Side-chain requirements of a minibinder for Mytilus proteasome assembly chaperone 4-like

The target is the proteasome assembly chaperone 4-like protein of the mussel Mytilus, or possibly one domain of it. Its binding site consists of β-strands rich in aromatic and aliphatic side chains, together with neighbouring loops. The binder is a largely helical protein of 88 residues.

Target sequence: MATNDHEKEKSIGFQVHTFSEKLMDTQVFFQTILFDHGFFLWIGTSPAALGDLSLAMKTKYSQEPSTSTLFGTSDSPTTALAQRLAKKTSKQVFVGGNMNYNQLMLPLIEKRIGEEMKSHPGIYMQ

Starting binder sequence: ELEDFLELFEELDDDDDDDDSQYYNFARVIGMLEPFEKLYEAYKNKESDEAIESEIEKMKDVLRKYISDDDKVDRIVDNLLKVYKKYL

Predicted structure:
């Protein structure tokens, strides 16, 4: 009688990674939720809200990842950011949040994300 | 501060009776992402047309919780399927 009445593996839960930084005069919060085929990156400020949401993933036939805007406008900075992250990580990437992007803030946000990926390559790469 | 960030999300979950549903909620985010994972897996594994259609309907049901315009839900799903069909 060979019964596997207990799974012997550790519990499979969502892995969540958070970080924050004051960029210009704004405290910006970042939250990554890992799942099997990629990650969701939320970028925002208090009070928290889901905000925009975009998807990007790499293709076999193009150097640029394909994108889809799920909530918000097609010109949303979350779509371009998702595309850049999908290109760097080769993963399915969702980017969302209530961050109010502008020309000065977006480069600072991308720099901070780049620093995080360099510090935790096992999470974001491969 | 990170602890302040986490406390904010926990308090918003407790205050979920408010009709101002603009606040971020972990369970809602996970609930939104799960159908995308399931549909991705169905295409990657080349599951039957019936299984894929079932996952599409589940995804539409989830999106309708956030989007009242059915035509917009259909368009979002159609755009997603164009991406998945290309890569998988």
């Amino acid at each position: 009688m060979a019964t596997n009445d207990h799974e012997k593996e550790k519990s499979i839960g969502f892995q969540v990674h958070t970080f924050s930084e004051k960029l210009m005069d704004t405290q910006v919060f970042f939250q990554t939720i890992l799942f099997d085929h990629g990650f969701f990156l939320w970028i925002g400020t208090s009070p928290a809200a889901l905000g925009d949401l975009s998807l990007a993933m790499k293709t076999k036939y193009s150097q640029e990842p394909s994108t889809s805007t799920l909530f918000g406008t097609s010109d949303s900075p979350t779509t371009a950011l998702a595309q850049r992250l999908a290109k760097k990580t080769s993963k399915q990437v969702f980017v969302g949040g209530n961050m109010n992007y502008n020309q000065l803030m977006l480069p600072l946000i991308e720099k901070r994300i780049g620093e995080e990926m360099k510090s935790h390559p096992g999470i974001y790469m491969q | 501060e990170l602890e302040d960030f986490l406390e904010l999300f926990e308090e918003l979950d407790d205050d979920d009776d408010d009709d101002d549903s603009q606040y971020y909620n972990f369970a809602r985010v996970i609930g939104m992402l799960e159908p995308f994972e399931k549909l991705y897996e169905a295409y990657k594994n080349k599951e039957s047309d019936e299984a894929i259609e079932s996952e599409i309907e589940k995804m539409k049901d989830v999106l309708r919780k956030y989007i009242s315009d059915d035509d917009k839900v259909d368009r979002i799903v159609d755009n997603l399927l164009k991406v998945y069909k290309k890569y998988l």

At the outset, binder helix 1 lies against target Phe29, Trp42 and Ala48, helix 2 crosses target Phe40, Phe94 and His37, and helix 4 meets target Met57 and Leu70. All structures and outcomes described here are computed predictions, plausible but unverified by measurement. Each step makes replacements in the best binder so far, called the working design, and is judged against it.

The first variant, Leu12→Ala + Asn79→Lys, gives a gain in predicted affinity. Binder Ala12 still rests on target Ala48, as the leucine does. In helix 4, Asn79 only grazes target Ser68, whereas the longer lysine lies along target Leu70 and hydrogen-bonds to the backbone of Thr69. That reach is a plausible source of the gain, although the replacements are not tested separately. Both enter the working design.

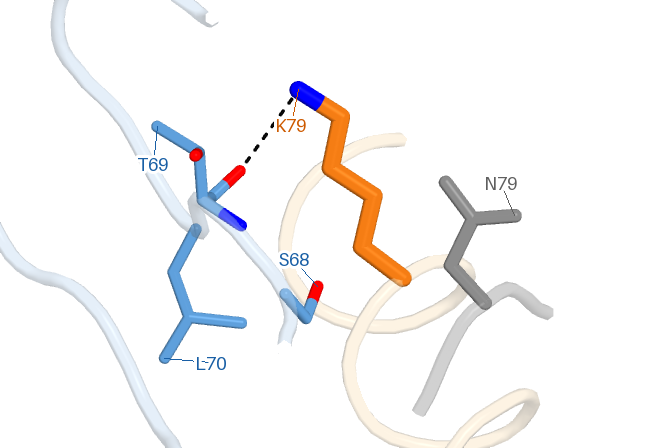
Asn79→Lys beside target Ser68, Thr69 and Leu70, with the old side chain in gray, the new one in orange and target residues in blue. The close-ups each come from a single predicted structure, whose polar contacts are dashed; only those that persist from model to model count as bonds in the text.

Consider Leu8→Met + Val83→Phe. Predicted affinity is neither raised nor lowered. In helix 1, Leu8 nestles among target Phe29, Trp42 and Ser46 to Ala48, but methionine finds no lasting contact. In helix 4, Phe83 keeps the valine's contacts with target Leu55, Met57 and Ser68 and extends to Ser66 and Thr67. A loss and a gain may cancel here, and neither replacement is kept.

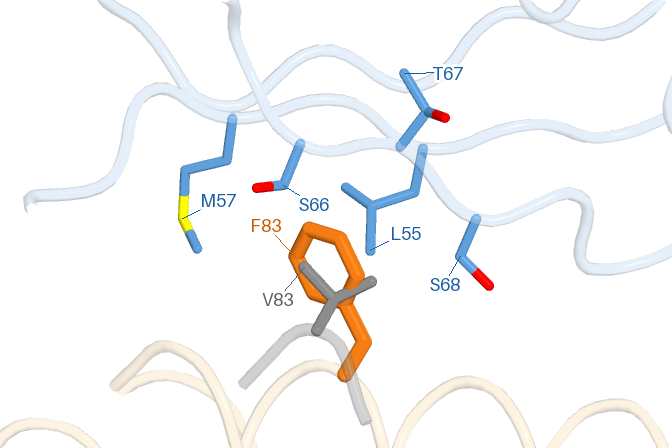
Val83→Phe with target Leu55, Met57 and Ser66 to Ser68.

The binding prediction for Leu33→Tyr + Glu37→Arg is a large loss. In helix 2 of the working design, Leu33 sits among target Phe35, Phe40 and Phe94, while Glu37 hydrogen-bonds to the backbone of target Asp36 and His37. The variant cannot be placed reliably, so its contacts are unknown. Tyrosine may overfill the aromatic cluster, or arginine may fail to replace the glutamate as a hydrogen-bond acceptor. The pair is discarded.

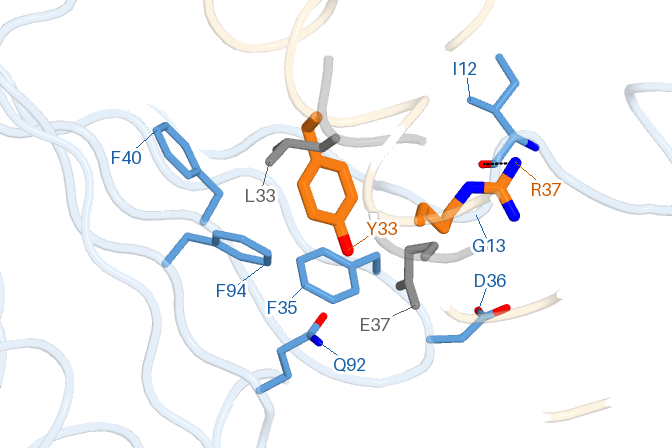
Leu33→Tyr + Glu37→Arg near target Phe35, Asp36, Phe40 and Phe94.

Predicted affinity for the Ala12→Ile + Tyr40→Glu variant goes down sharply, and its position on the target is uncertain. Binder Ala12 touches only target Ala48, whereas Tyr40 in helix 2 spans target His37, Met57 and Gln92. Trading that broad ring for a carboxylate could be costly, though a β-branched isoleucine may also fit poorly at position 12. The working design is unchanged.

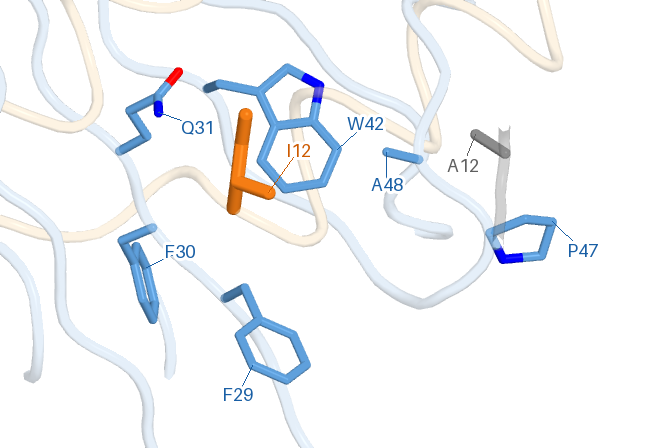
Ala12→Ile, with the variant laid onto the earlier design's pose, near target Phe29, Trp42, Pro47 and Ala48.

The variant Lys79→Val + Tyr84→Arg brings a large loss of predicted affinity and yields no trustworthy arrangement of the complex. Valine cannot make the lysine's hydrogen bond to the target Thr69 backbone. Arginine, also in helix 4, removes a ring that lies on target Met57 and Gln92 and whose residue hydrogen-bonds to the latter. Either could account for the result, and both are dropped.

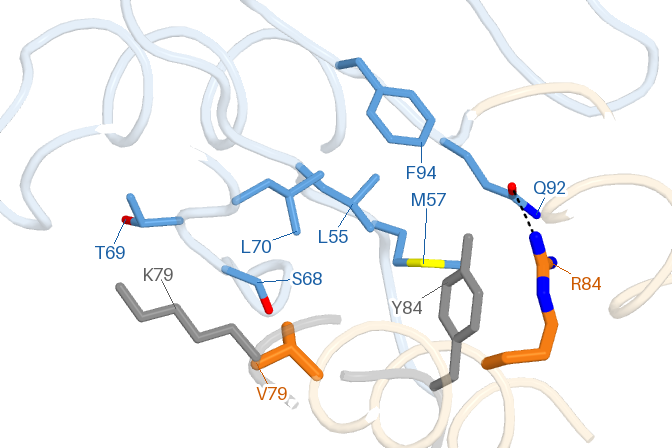
Tyr84→Arg + Lys79→Val with target Met57, Thr69, Leu70 and Gln92.

With Glu41→Asp + Tyr84→Val, predicted affinity is lowered relative to the working design, and the binding mode is again in doubt. Binder Glu41, in helix 2, touches and hydrogen-bonds to target His37, which the shorter aspartate may not reach. Valine lacks both the ring and the hydroxyl that Tyr84 offers to target Met57 and Gln92. Two unfavourable variants now share the loss of this tyrosine, suggesting that it matters without isolating it. Neither replacement is kept.

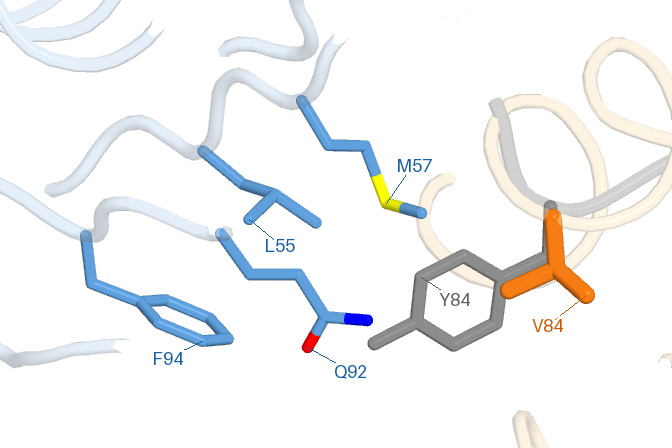
Tyr84→Val with target Leu55, Met57, Gln92 and Phe94.

For Leu8→Glu + Glu41→Gln, the binding prediction is essentially no change. Binder Glu8 exchanges the leucine's packing around target Phe29 and Trp42 for a hydrogen bond to Ser46. Binder Gln41 stays against target His37 but loses the hydrogen bond. Unless the effects offset each other, neither the leucine nor that bond seems essential. The working design stands.

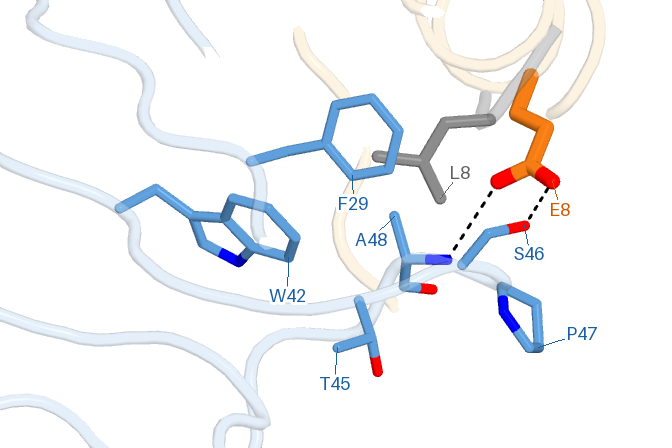
Leu8→Glu with target Phe29, Trp42 and Ser46 to Ala48.

Predicted affinity for Val83→Phe + Tyr87→Asn goes up. Binder Phe83 covers target Leu55 to Met57 and Ser66 to Ser68, a wider surface than valine reaches. One helical turn away, Asn87 gives up the tyrosine's packing on target Met57 and Lys58, retains Thr59 and hydrogen-bonds to Ser66. Since Phe83 brings no net gain alongside Met8, the smaller neighbour may help the ring to settle, or Met8 may have masked its benefit. Both replacements are carried forward.

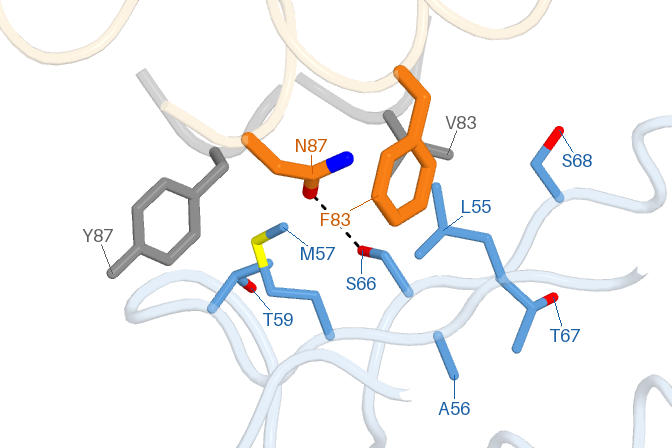
Val83→Phe + Tyr87→Asn with target Leu55 to Met57, Thr59 and Ser66 to Ser68.

The variant Leu2→Met + Leu88→Gln is predicted to be on a par with the working design. Near the binder's N-terminus, Leu2 only brushes target Thr18, and methionine holds no persistent contact. At the C-terminus, a glancing contact with target Met57 gives way to equally faint ones with Lys60 and Tyr61. Both positions appear peripheral, and the leucines stay.

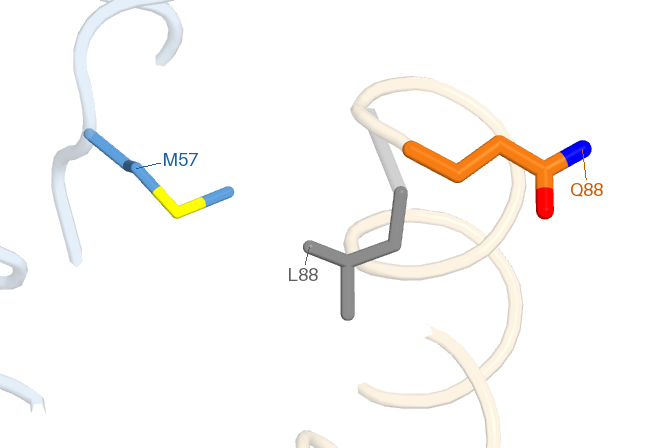
Leu88→Gln beside target Met57.

Consider next Phe36→His + Phe83→Tyr, which lowers predicted affinity greatly. In helix 2, His36 remains on target Phe94 and adds a hydrogen bond to Gln92. Binder Tyr83 keeps most of the phenylalanine's packing and hydrogen-bonds to the backbone of target Met57 and Ser66. Yet the binder shifts, separating its Tyr24, Phe26 and Met32 from target Ala49, Val16 and Leu50, respectively. The new bonds may not repay the cost of burying polar groups and moving the interface. The pair is rejected.

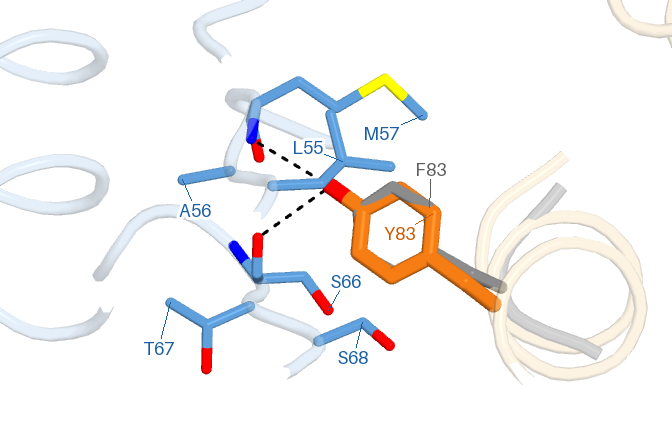
Phe83→Tyr with target Leu55 to Met57 and Ser66 to Ser68.

The binding prediction for Val29→Ala is a loss. From helix 2, the valine packs against target Ile33 and Phe40, while alanine is too short to keep steady contact. Binder Glu37 also loses its packing and backbone hydrogen bond with target His37. This single replacement suggests that the hydrophobic patch needs more than a methyl group, and Val29 is retained.

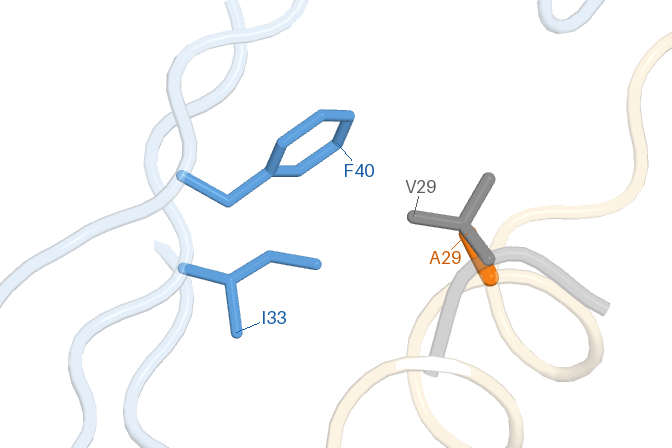
Val29→Ala with target Ile33 and Phe40.

Predicted affinity for the Phe26→Pro variant goes up markedly. Near the start of helix 2, the phenylalanine touches target Val16, Gln31 and Ile33, whereas proline touches only Gln31. However, Tyr24 in the preceding binder loop gains packing on target Gln31 and Phe40 and a hydrogen bond to Gln31, while binder Met32 and Leu33 lose contact with target Leu50 and Phe40, respectively. Proline suits the first turn of a helix, and its rigidity and smaller size may let the loop seat better. Pro26 joins the working design.

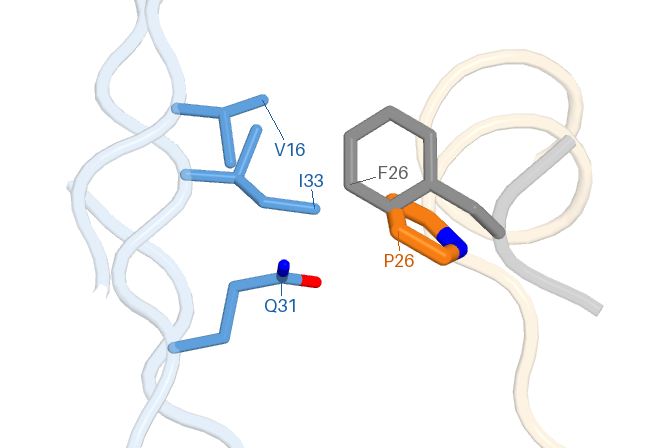
Phe26→Pro with target Val16, Gln31 and Ile33.

The variant Gln22→Val gives parity in predicted affinity. This binder loop residue forms a backbone-to-backbone hydrogen bond with target Leu50, which valine preserves. A bond between main chains plausibly depends little on the side chain, and small packing losses in helix 1 have no evident cost. Gln22 stays.

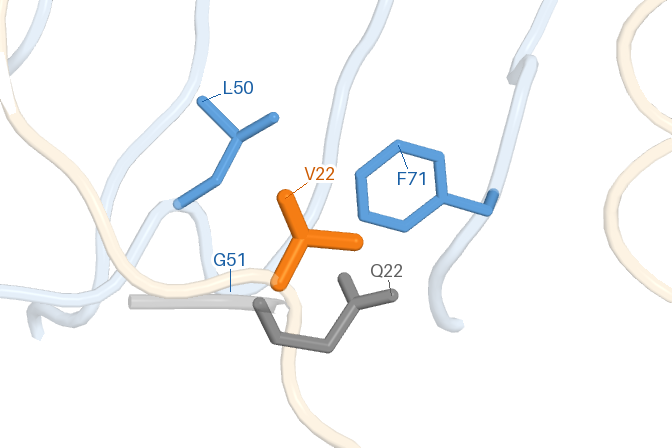
Gln22→Val near target Leu50, Gly51 and Phe71.

With Tyr23→Ala + Ile76→Met, predicted affinity is neither raised nor lowered. Binder loop position 23 merely skims target Ala48 to Leu50 with either side chain. In helix 4, Met76 keeps the isoleucine's contact with target Leu70 but loses Phe71, while binder Met32 picks up target Leu53. This hydrophobic region seems to tolerate some repacking. The pair is not adopted.

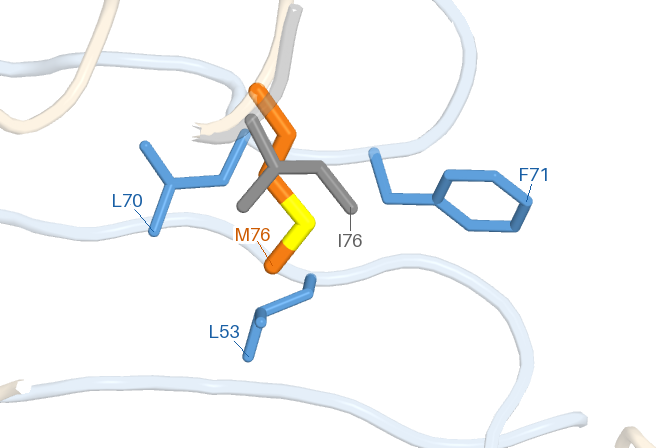
Ile76→Met with target Leu53, Leu70 and Phe71.

For Ala12→Ser, the binding prediction is no appreciable change. By this stage the alanine scarcely reaches target Ala48, and serine has no stable partner on the target. There appears to be little interaction for the added hydroxyl to alter, and Ala12 remains.

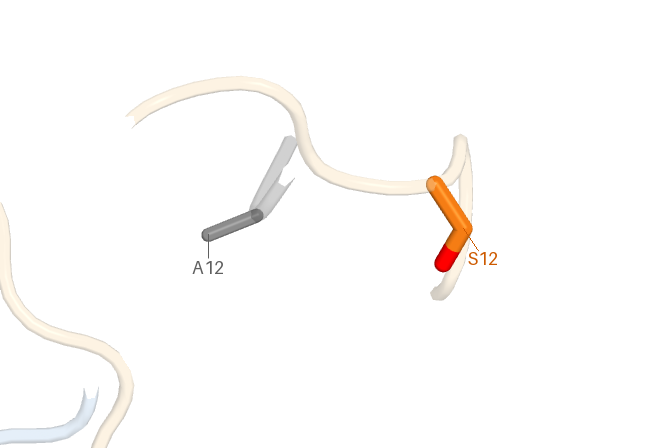
Ala12→Ser, with the old binder laid onto the new pose and no target residue close enough to be drawn.

Predicted affinity for Glu41→Arg stays about the same. Binder Glu41 lies near the like-charged target Asp36 but hydrogen-bonds to His37. Arginine forms a salt bridge with Asp36 and gives up His37, while binder Glu37 loses its hydrogen bond to the Asp36 backbone. The improved charge pairing is perhaps offset by these losses, so the working design keeps Glu41.

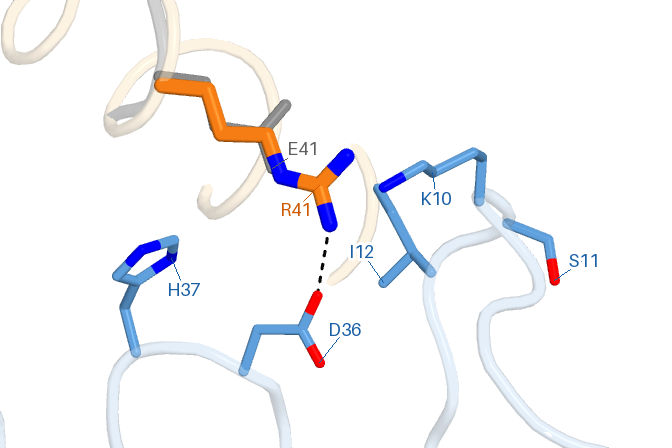
Glu41→Arg near target Ile12, Asp36 and His37.

The variant Tyr40→Ala gives a loss of predicted affinity. The tyrosine's contacts with target His37, Met57 and Gln92 disappear, and alanine supplies nothing lasting in their place. This isolates a contribution from Tyr40 and agrees with the earlier loss for the pair containing Glu40. A large ring probably suits this position because it bridges separate segments of the target. Tyr40 is kept.

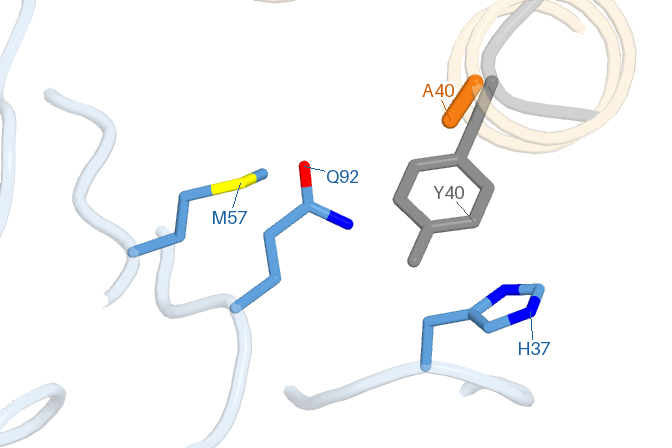
Tyr40→Ala with target His37, Met57 and Gln92.

Consider Leu88→Tyr. Relative to the working design, predicted affinity is greatly lowered. Both side chains rest on target Met57, but in the variant binder Tyr84 loses Met57 and binder Tyr40 loses target Gln92. Crowding by the ring is conceivable, yet the same contacts vanish without penalty in the variant containing Gln88, so they do not explain the size of the loss. Leu88 is retained.

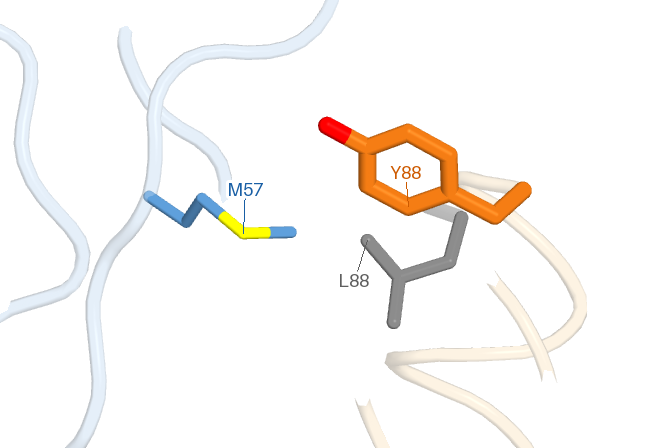
Leu88→Tyr beside target Met57.

The best design overall carries Leu12→Ala + Phe26→Pro + Asn79→Lys + Val83→Phe + Tyr87→Asn. It is predicted to bind far better than the starting design, and its interface is modelled with confidence.

Final binder sequence: ELEDFLELFEEADDDDDDDDSQYYNPARVIGMLEPFEKLYEAYKNKESDEAIESEIEKMKDVLRKYISDDDKVDRIVDKLLKFYKKNL

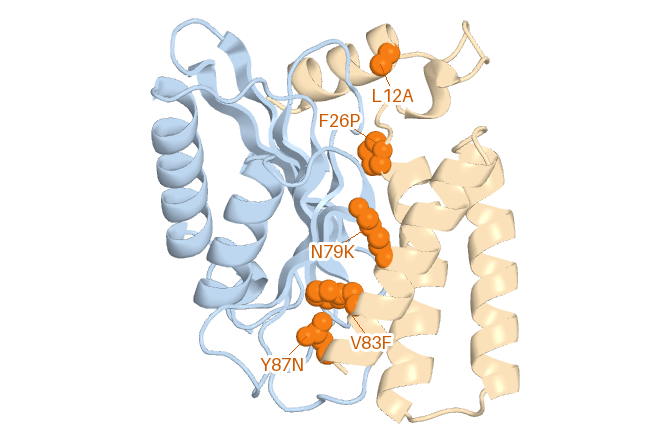
The whole final complex, with the target in pale blue, the binder in pale orange and side chains that differ from the start as orange spheres.

For this target, the predictions favour a binder whose helices 2 and 4 lay hydrophobic side chains across the strands, with hydrogen bonds at the margins. Single replacements give the firmest support: proline at binder position 26, next to a Tyr24 seated on target Gln31 and Phe40; valine rather than alanine at 29, against target Ile33 and Phe40; and tyrosine at 40, across target His37, Met57 and Gln92.

Paired replacements argue, less directly, for keeping binder Leu33 and Phe36 against target Phe94, and Glu37 at the backbone of target Asp36. In helix 4 they favour a long hydrogen-bond donor at 79 for the target Thr69 backbone, phenylalanine at 83 with a small polar residue at 87 near target Ser66, and tyrosine at 84 against target Met57 and Gln92.

Binder positions 2, 8, 22, 23 and 76 appear tolerant of the replacements tried, as do position 12 of serine and position 41 of glutamine or arginine. The predictions disfavour trimming positions 29 or 40 to alanine, placing tyrosine at 88, and making the rings at 36 and 83 more polar together. An added hydrogen bond or salt bridge is not in itself enough to raise predicted affinity.